Scientist: Which part of the target does this binder cover?

Colleague: A mixed surface: neighbouring strands, the loop that follows them, and one face of the next helix, with a little of another loop at the edge. Greasy side chains sit among acidic and basic ones. The target is a transcriptional regulator from Enterobacterales, and the sequence may be only one domain of it. Structures and outcomes alike come from a prediction model, not from measurement, so real binding could differ.

Scientist: Here is the target sequence: MTELNLLQTQADKAAALLKTLSHTQRLMILCVLIDKPGTEAGELTRISGLSASATSQHLARMKSEGLIEGIREARFIRYHIKNEAIFAVVQTLKNIYCPGE

The starting antibody, VH and VL: VH: EVKLVESGPELKKPGETVKISCKASGFIFTVFLMNWVKQAPGKGLKWMGWIDANTGKPTYADDFKGRFAFSLETSASTAYLQINNLKNEDTATYFCARIFKPTMELDYWGQGTTLTVSS VL: DIVMTQAPATLSVTPGDRVSLSCRASQSVTHDLYWYQQKSHESPRLLLKYGSSPESGIPSRFSGSGSGSDFTLTINSVEPEDVGMYYCQNYKDGIVTFGGGTKLEIK

Backbone model:
């Protein structure tokens, strides 16, 4: 039935999004990008507590999935959340676990 | 499909009140800032301010602190602009437009509401 | 407070011309600059973001350059449908500011 297939396709998209979010460092990066859109990669590395290589891998994954975008500014890349659903979900999680921020 | 649909044209007299609506569809309303932009006849675009669709907190440009009020009906995905004590200089087209908070760009605009204030 | 100054106020051109529209900020805005087109009796349309990145569906003849305080919108080969007003816009510290606009018209 085409309606059941459509529901499964939508559920697959939601599950993939949640799977991307199910990582502490990616959640931390996204929380920073909510508060300070356009944060450059070096600052994200410092905040995440990871190596530059590991941070770069997380950023690349989120970018390939269309969740964030990187804008080159001279020798820096600045990142913005691009996906409405990711913004909504992470903001909700921030409100639940970090009230008052 | 993203849509911002504004209420129809208004004819008013000085001293009256008008309330313009902007109904949104096709996007997650609460993650946007809903903006109002004034364009007087033959003039440029003038930003009036925004209302945060998540918190309901308005921000007004300096020239629009006073007689202007932004509000929401979140359950209807609708933003409102109210102008009190109307003056002839309020004659303009009023646009609503959205900003996705992380990018700060006005990517979708309503069709505009024409307001005429005359005696 | 940032003042956005656009020049020229009116630009009269022949189809096929390459034209440049200037937008200058009173202080540096880095790359927080956006360009809009408004055709007669229409709503504005986002053309370029971050000074140079085209919005989806924008013809390739539109390009942007500049950074800091001086920005240029270039139309490589003007078409008759490009007639209208062009606005630059900046965001800084909770304030959105538009330039005064440039009118593009056909001779």
């Amino acid at each position: 039935m085409t309606e059941l297939n459509l529901l499964q396709t939508q559920a697959d998209k939601a599950a993939a999004l949640l799977k991307t979010l199910s990582h502490t460092q990616r959640l931390m990066i996204l929380c920073v990008l909510i508060d300070k859109p356009g944060t450059e990669a070096g600052e994200l590395t410092r905040i995440s507590g990871l190596s530059a290589s590991a941070t770069s891998q997380h950023l690349a994954r989120m970018k390939s999935e269309g969740l964030i975008e990187g804008i080159r500014e001279a020798r820096f890349i600045r990142y913005h959340i691009k996906n409405e659903a990711i913004f909504a979900v992470v903001q909700t999680l921030k409100n639940i676990y970090c009230p008052g921020e | 499909e993203v849509k911002l649909v504004e209420s129809g044209p208004e004819l008013k007299k000085p001293g009256e009140t008008v309330k313009i609506s902007c109904k949104a569809s096709g996007f997650i309303f609460t993650v946007f800032l809903m903006n109002w932009v004034k364009q007087a006849p033959g003039k440029g675009l003038k930003w009036m301010g925004w209302i945060d669709a998540n918190t309901g907190k308005p921000t007004y440009a300096d020239d629009f602190k006073g007689r202007f009020a932004f509000s929401l009906e979140t359950s209807a995905s609708t933003a409102y602009l109210q102008i009190n004590n109307l003056k002839n200089e309020d004659t303009a087209t009023y646009f609503c437009a959205r900003i996705f908070k992380p990018t700060m760009e006005l990517d979708y605009w309503g069709q505009g509401t024409t307001l005429t204030v005359s005696s | 407070d940032i003042v956005m100054t656009q020049a020229p106020a009116t630009l009269s051109v022949t189809p096929g011309d390459r034209v440049s529209l200037s937008c200058r900020a009173s202080q540096s805005v880095t790359h927080d600059l956006y360009w809009y087109q408004q055709k007669s009796h229409e709503s504005p349309r986002l053309l370029l973001k971050y000074g140079s990145s085209p919005e989806s569906g924008i013809p390739s003849r539109f390009s942007g350059s500049g950074s800091g305080s001086d920005f240029t919108l270039t139309i490589n080969s003007v078409e008759p449908e490009d007639v209208g007003m062009y606005y630059c816009q900046n965001y800084k510290d909770g304030i959105v500011t538009f330039g005064g606009g440039t009118k593009l018209e056909i001779k």

Colleague: Numbering runs straight along each chain. On the target, the strands offer E69, I71, R72, E73, R78, H80 and I81, the loop K82 and N83, and the helix E84, A85, F87, A88, Q91 and N95. P37 is the edge loop. VH mostly faces the helix and loop, while VL faces the strands.

Scientist: Take VH CDR-H3 first. How would F100R and P102L together change engagement with the target?

Colleague: They are predicted to weaken it greatly, so the starting design remains the best design so far. VH F100 lies across the target's I81, K82, N83, E84 and F87, and VH P102 touches I81 and F87 while its backbone hydrogen-bonds to H80. With both changes, the model finds no dependable placement for either residue. Arginine probably suits the greasy I81 and F87 poorly, but the pair can't be separated.

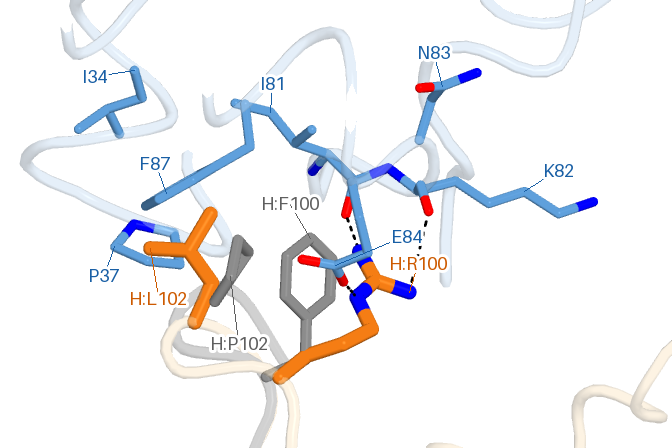
VH F100R and P102L near target residues I81, K82, E84 and F87, with the old side chains in gray, the new ones in orange and the target's residues in blue. In every panel, a dashed line is a polar contact in that particular model; the description keeps to bonds found in a majority of the models.

Scientist: Now VL T30G, in CDR-L1. How would you describe its impact on binding?

Colleague: Negligible, most likely. The best design so far stays as it is. VL T30 only grazes the target's E73, and G30 does the same. The threonine side chain presumably contributes little here, so removing it costs little.

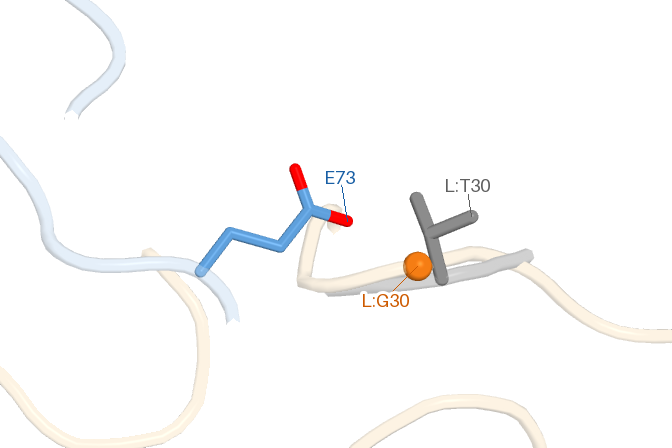
VL T30G beside target residue E73.

Scientist: Back to CDR-H3, with VH P102A and E105Y. Gain, loss or no change?

Colleague: A large predicted gain, and both changes are carried forward. VH A102 keeps everything P102 had: the backbone hydrogen bond to H80 and the contacts with I81 and F87. VH Y105 adds only a light touch on E69, where E105 had no steady contact. Meanwhile the VH R98 salt bridge with E84 and the VL Y50 hydrogen bond to E69 disappear, as does F100's contact with N83. The contacts don't explain so large a gain, and the two changes can't be told apart.

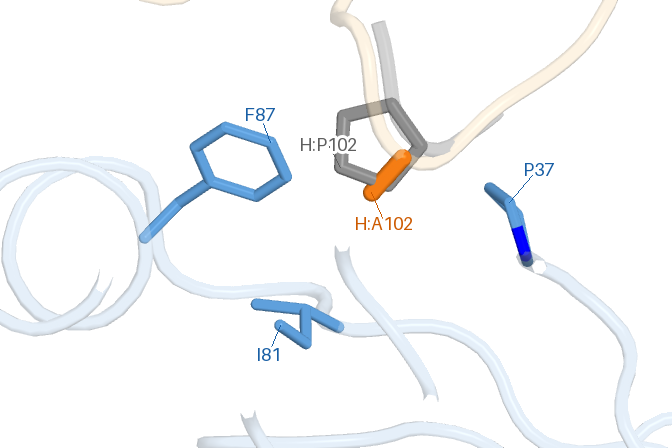
VH P102A near target residues P37, I81 and F87.

Scientist: On that new background, how would VH F27P in CDR-H1 and F100R in CDR-H3 affect engagement?

Colleague: They are expected to weaken it greatly, and neither is kept. VH F27 merely brushes E84, while F100 still covers I81, K82, E84 and F87. After the changes, neither residue has a trustworthy position. F100R has now met the same result beside two different partners, which fits the idea that a charge suits this greasy patch badly. It is still not proof, because F27P could also be at fault.

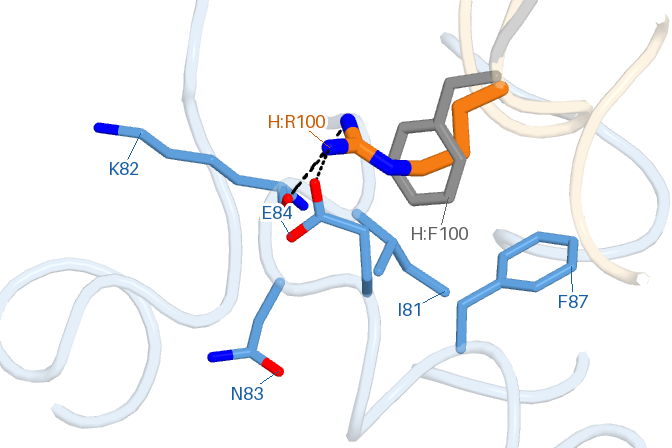
VH F100R near target residues I81, K82, E84 and F87.

Scientist: What about VL H31I, on its own in CDR-L1? What is its likely impact on binding?

Colleague: Positive, most likely, and by a plain margin, so I31 joins the best design so far. VL H31 makes hydrogen bonds to the target's E73, one through its backbone, and also rests against it. I31 gives up those bonds but keeps the contact with E73 and adds one with R78. A greasier side chain may simply be more at ease against these neighbours. Since this change is alone, the predicted gain belongs to it.

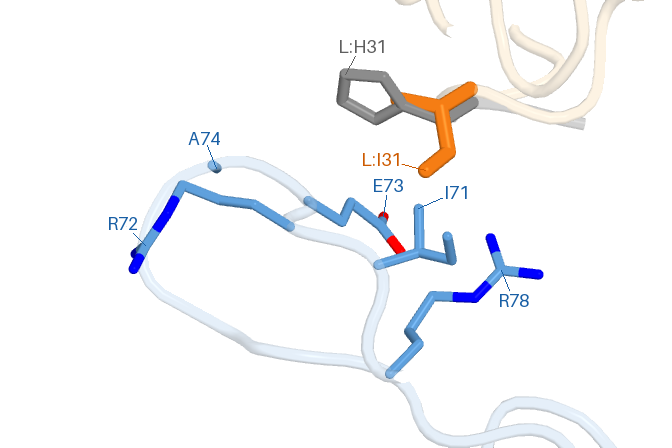
VL H31I near target residues E73 and R78.

Scientist: Next round: VH V31F in CDR-H1 with A102P in CDR-H3. Gain, loss or no change?

Colleague: A large predicted loss, and the best design so far is unchanged. VH V31 nestles against E84, F87 and A88 on the target's helix, and A102 holds H80 through its backbone while touching I81 and F87. Neither replacement is placed with confidence. Phenylalanine may be too bulky for valine's spot. A102P also restores the starting proline, so either change could carry the loss.

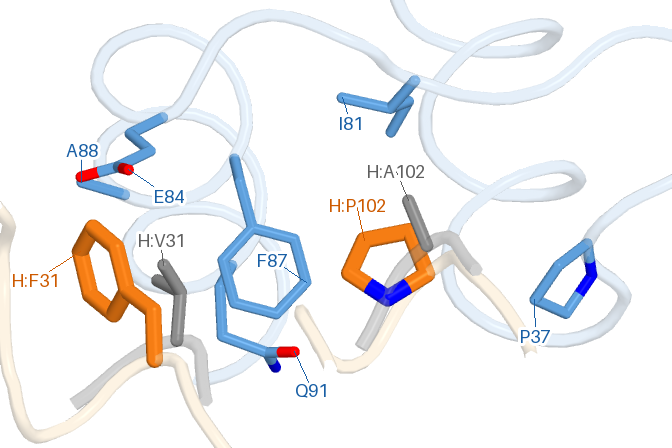
VH V31F and A102P near target residues I81, E84, F87 and A88.

Scientist: How would VH F27N in CDR-H1 and VL Y50I in CDR-L2 change the engagement?

Colleague: They weaken it greatly, by prediction, and are dropped. VH N27 gains a hydrogen bond to E84, which F27 only grazed, and VH R98 regains its salt bridge with E84. But VH I28 loses its backbone hydrogen bond and its contact with E84, moving to A88 instead. VL Y50 lies against I71 and H80, while I50 reaches nothing steadily. Losing the large aromatic ring probably matters, though F27N clouds the verdict.

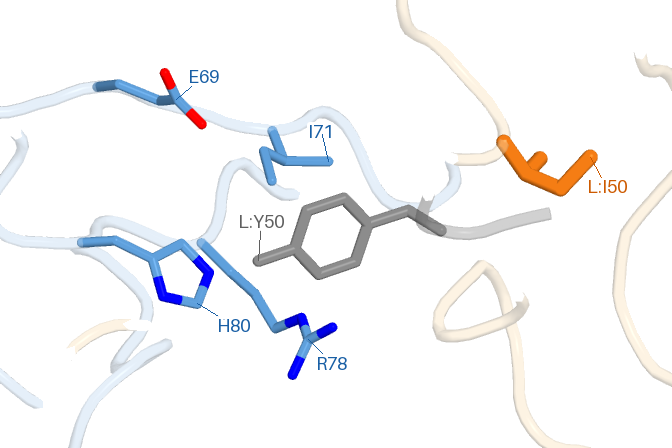
VL Y50I near target residues E69, I71 and H80.

Scientist: Now three at once: VH I28M in CDR-H1, VH A102I in CDR-H3 and VL I31K in CDR-L1. How would you describe the impact?

Colleague: Strongly negative, most likely, so none is carried forward. VH I28 bonds to E84 through its backbone and touches E84 and A85. VH A102 sits by H80, I81 and F87, and VL I31 by E73 and R78. All three new residues lack a reliable placement. One plausible problem is charge, since K31 would bring a positive group near R78, but E73 is there too, and the round can't say which change did the harm.

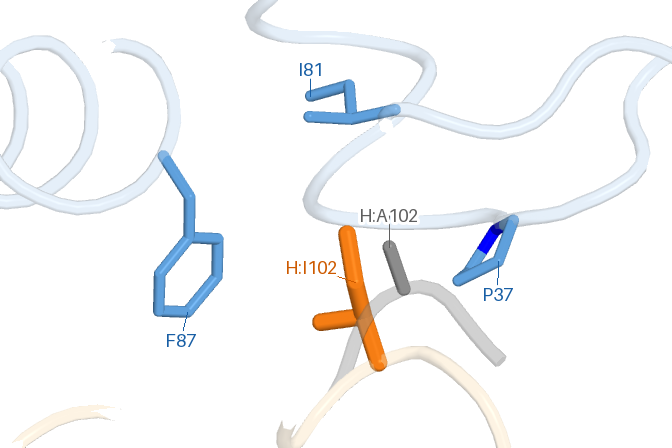
VH A102I near target residues P37, I81 and F87.

Scientist: VH N54S in CDR-H2 with R98Q in CDR-H3: gain, loss or no change?

Colleague: A large loss, according to the model, and the best design so far stands. VH N54 skims Q91 and R98 skims E84. S54 and Q98 make no steady contact, and the whole binder shifts on the target. Glutamine lacks the positive charge that arginine can offer E84, which may contribute, but N54S could too.

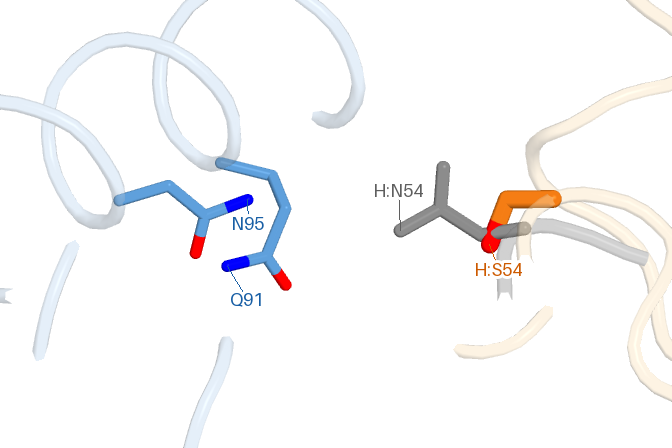
VH N54S near target residues Q91 and N95.

Scientist: How would VH Y105L in CDR-H3 and VL D32E in CDR-L1 change engagement?

Colleague: They are predicted to weaken it, plainly rather than drastically, and they aren't kept. VL D32 forms a salt bridge with the target's R78, and E32 loses it despite having the same charge. The extra length may place the acid badly. VH L105 also loses Y105's faint touch on E69. New contacts appear from VH T30 and N54 to Q91 and from VH T103 to H80, but F100 loses I81 and A102 loses its backbone bond to H80.

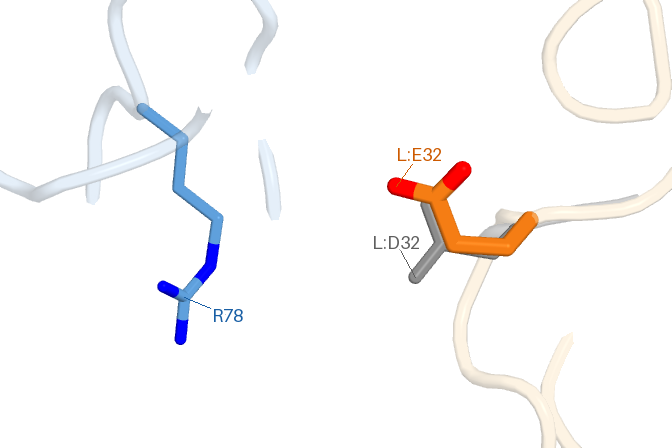
VL D32E beside target residue R78.

Scientist: Two VL changes now, T30W in CDR-L1 and Y50R in CDR-L2. What is their likely impact on binding?

Colleague: Negative, most likely, and large, so the best design so far doesn't change. W30 gains a hydrogen bond and a firmer contact with E73, where T30 only grazed E73 and R78. R50 keeps I71 but loses H80, and the D32 salt bridge with R78 goes too. Swapping an aromatic ring for a charged chain may cost more than the tryptophan returns, though the two can't be separated.

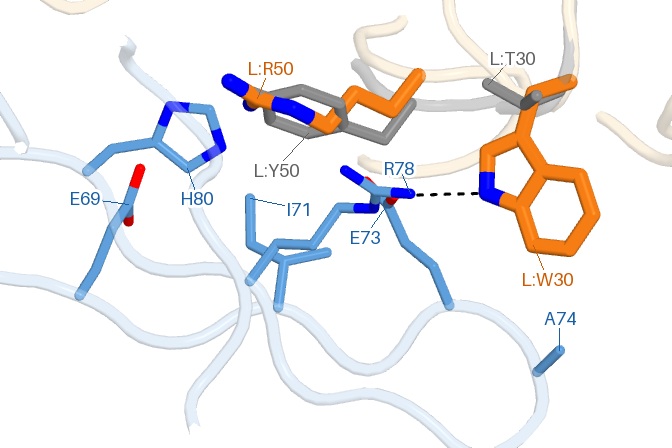
VL T30W and Y50R near target residues E69, I71, E73, R78 and H80.

Scientist: Then VH R98H and F100W, both in CDR-H3. Gain, loss or no change?

Colleague: A large predicted loss, and neither is kept. Before the changes, R98 lightly touches E84 and F100 covers I81, K82, E84 and F87. Afterwards the model can't settle either residue. Tryptophan is aromatic like phenylalanine but larger, so size may be the trouble, with R98H an equally possible cause.

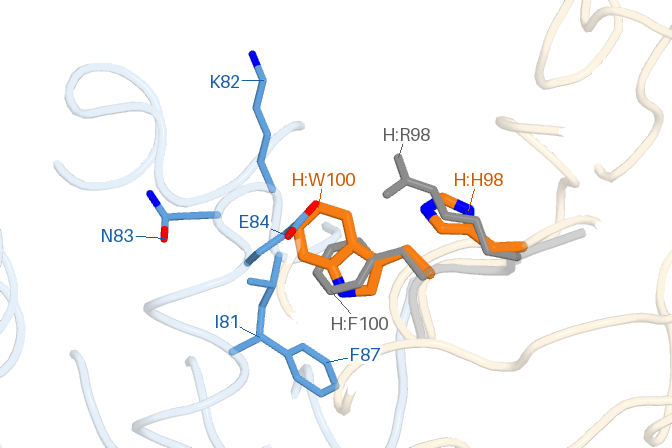
VH R98H and F100W near target residues I81, K82, E84 and F87.

Scientist: How would VH A102Q in CDR-H3, VL D32P in CDR-L1 and VL Y50D in CDR-L2 act together on engagement?

Colleague: They weaken it greatly in the model, and all three are dropped. VH Q102 actually makes more contacts than A102: its side chain hydrogen-bonds to the backbone of L33 and I81, and it reaches P37 as well. On VL, though, P32 loses the salt bridge with R78, and D50 replaces a tyrosine resting on I71 and H80 with a negative charge close to E69. That repulsion is a likely contributor. Extra contacts at one position don't guarantee a better design.

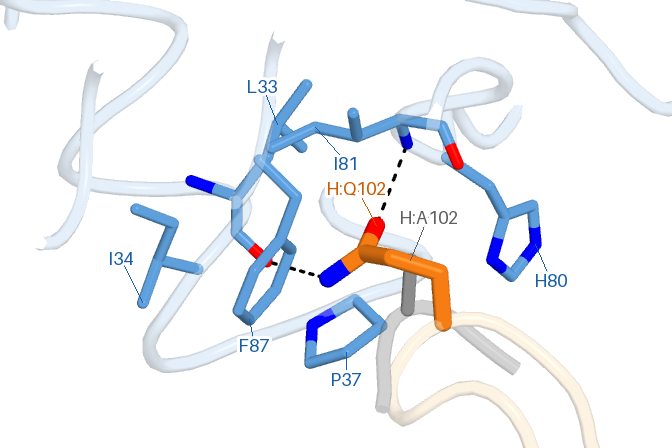
VH A102Q near target residues L33, P37, H80, I81 and F87.

Scientist: VH V31A in CDR-H1, VH Y105F in CDR-H3 and VL T30V in CDR-L1: what impact on binding?

Colleague: Negative, most likely, by a plain margin, so the best design so far holds. VH A31 only skims E84 and F87 and loses A88, probably because alanine is too small to fill valine's place. F105 loses the light touch on E69. VL V30 does sit more firmly against E73, and VH T30 and N54 pick up Q91, yet the sum is still worse. No single change can be blamed.

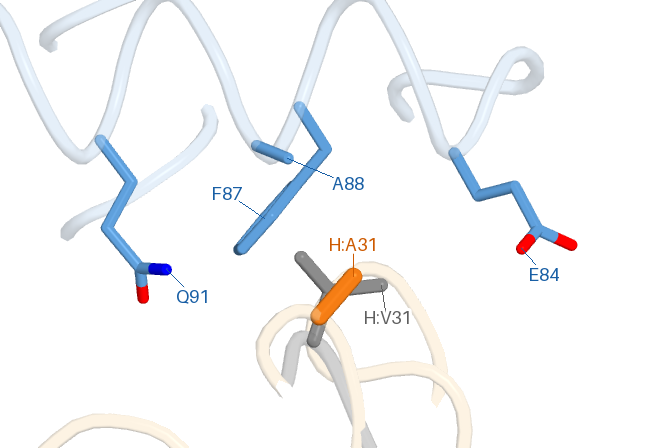
VH V31A near target residues E84, F87, A88 and Q91.

Scientist: Next, VH F100M and K101R in CDR-H3 with VL Y50F in CDR-L2. Gain, loss or no change?

Colleague: A large loss, as predicted, and nothing carries over. VH M100 keeps I81, K82 and E84 but loses F87, perhaps because it has no aromatic ring. R101 still touches F87 but loses K101's hydrogen bond to Q91. VL F50 keeps I71 and H80, and VL K49 gains a salt bridge with E69. Elsewhere, VH V31 loses E84, and A102 loses I81 and its backbone bond to H80. The blame stays shared.

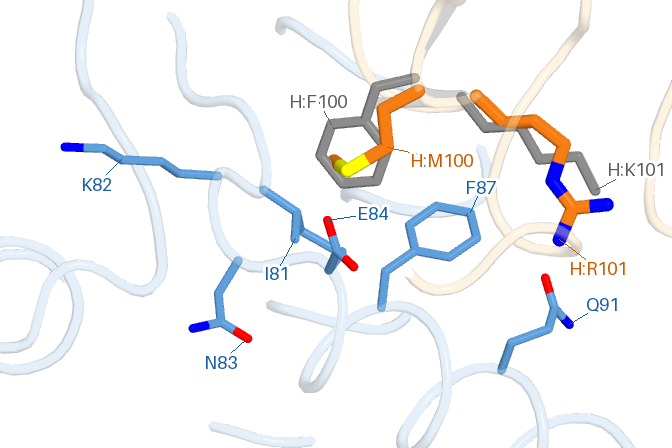
VH F100M and K101R near target residues I81, K82, E84, F87 and Q91.

Scientist: How would VH F32S in CDR-H1, VL S53I in CDR-L2 and VL I95R in CDR-L3 change engagement?

Colleague: They are predicted to strengthen it, plainly, and all three enter the best design so far. VH S32 gives up F32's contact with E84. VL I53 gains I71, a natural greasy match, where S53 touched nothing. VL R95 has no steady contact, as was true of I95. VH R98 also regains its salt bridge with E84, and VH T30 and N54 engage Q91. The gain belongs to the set, not to any one member.

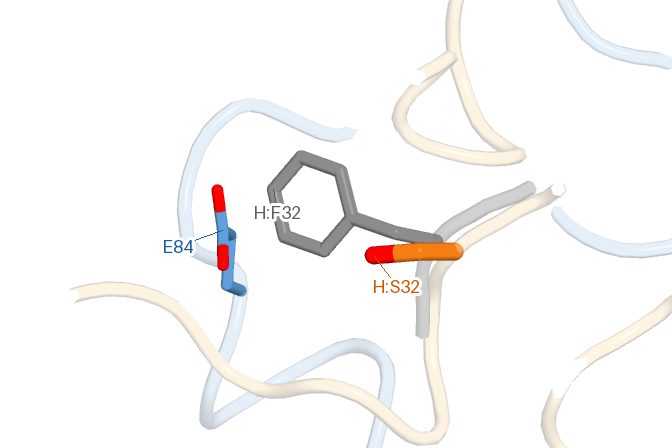
VH F32S beside target residue E84.

Scientist: And VH N54R in CDR-H2 with VL I31Y in CDR-L1? How would you describe the impact?

Colleague: Negligible, most likely, so the best design so far keeps N54 and I31. VH R54 still lies against Q91. VL Y31 holds E73 and R78, and adds I71 and a hydrogen bond to H80. Against that, VH T30 and K101 lose their hydrogen bonds to Q91, and VL D32 loses its salt bridge with R78. Gains and losses may roughly cancel.

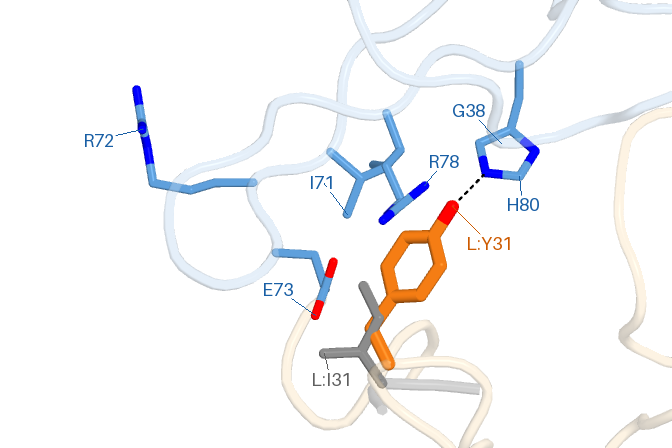
VL I31Y near target residues I71, E73, R78 and H80.

Scientist: VH R98G in CDR-H3, VL T30L in CDR-L1 and VL Y50S in CDR-L2: gain, loss or no change?

Colleague: A large predicted loss, and none is kept. VH R98 holds E84 by a salt bridge, VL T30 rests on E73, and VL Y50 covers I71 and H80 with a hydrogen bond to H80. None of the replacements is placed reliably. Glycine has no charge for E84, and serine is far smaller than tyrosine, so either could plausibly hurt.

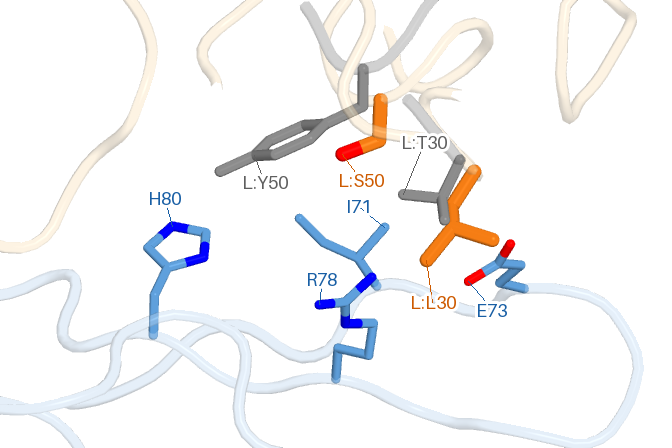
VL T30L and Y50S near target residues I71, E73, R78 and H80.

Scientist: Which design stands as the overall best?

Colleague: The one from the round with F32S, S53I and I95R. It carries VH F32S, P102A and E105Y with VL H31I, S53I and I95R, and is predicted to be far better than the start. The model is confident of its interface, though whether it truly binds is unknown.

The final antibody, VH and VL: VH: EVKLVESGPELKKPGETVKISCKASGFIFTVSLMNWVKQAPGKGLKWMGWIDANTGKPTYADDFKGRFAFSLETSASTAYLQINNLKNEDTATYFCARIFKATMYLDYWGQGTTLTVSS VL: DIVMTQAPATLSVTPGDRVSLSCRASQSVTIDLYWYQQKSHESPRLLLKYGSIPESGIPSRFSGSGSGSDFTLTINSVEPEDVGMYYCQNYKDGRVTFGGGTKLEIK

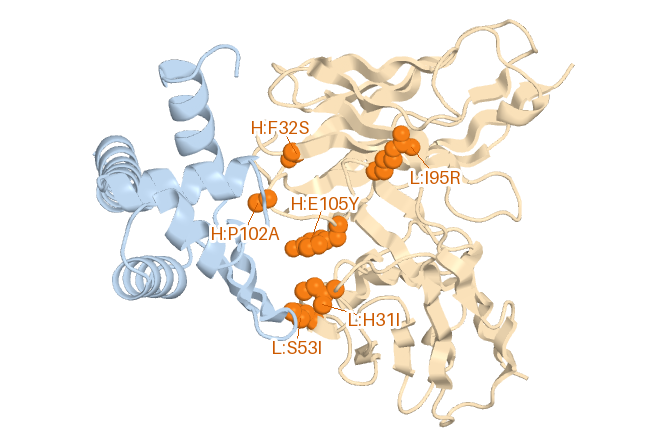
The whole final complex, with the target in pale blue, the binder in pale orange and the side chains that differ from the start as orange spheres.

Scientist: So what does this target want from a binder?

Colleague: On the VH side, the predictions favor phenylalanine at 100, against I81, K82, E84 and F87. Arginine, tryptophan and methionine all appear in much worse designs, though always with company. Beside it, position 102 seems to want something small: alanine came in with a large gain, while leucine, isoleucine, glutamine and a return to proline all sit in losing combinations. V31 fits the helix with a mid-sized greasy side chain, and R98 offers E84 a positive charge. Replacements at both appear only in worse designs, again never alone.

Scientist: And on the VL side?

Colleague: Keep tyrosine at 50, over I71 and H80. Every substitute tried there falls in a much worse design, and an acid also meets E69. Isoleucine at 31 is the clearest lesson, because H31I was tested alone. D32 can pair with R78, but that salt bridge isn't indispensable, since the N54R and I31Y round loses it at no overall cost. Position 30 tolerates glycine, at least in the starting design. I53 gives I71 a greasy partner, though its benefit was never isolated.

Scientist: What should a designer avoid?

Colleague: Charge on the greasy patch at I81 and F87, negative charge near E69, and bulk at VH 102. Don't judge by contact count either: A102Q added contacts within a much worse design. Most changes came in groups, so these are leanings of the predictions, best checked one change at a time.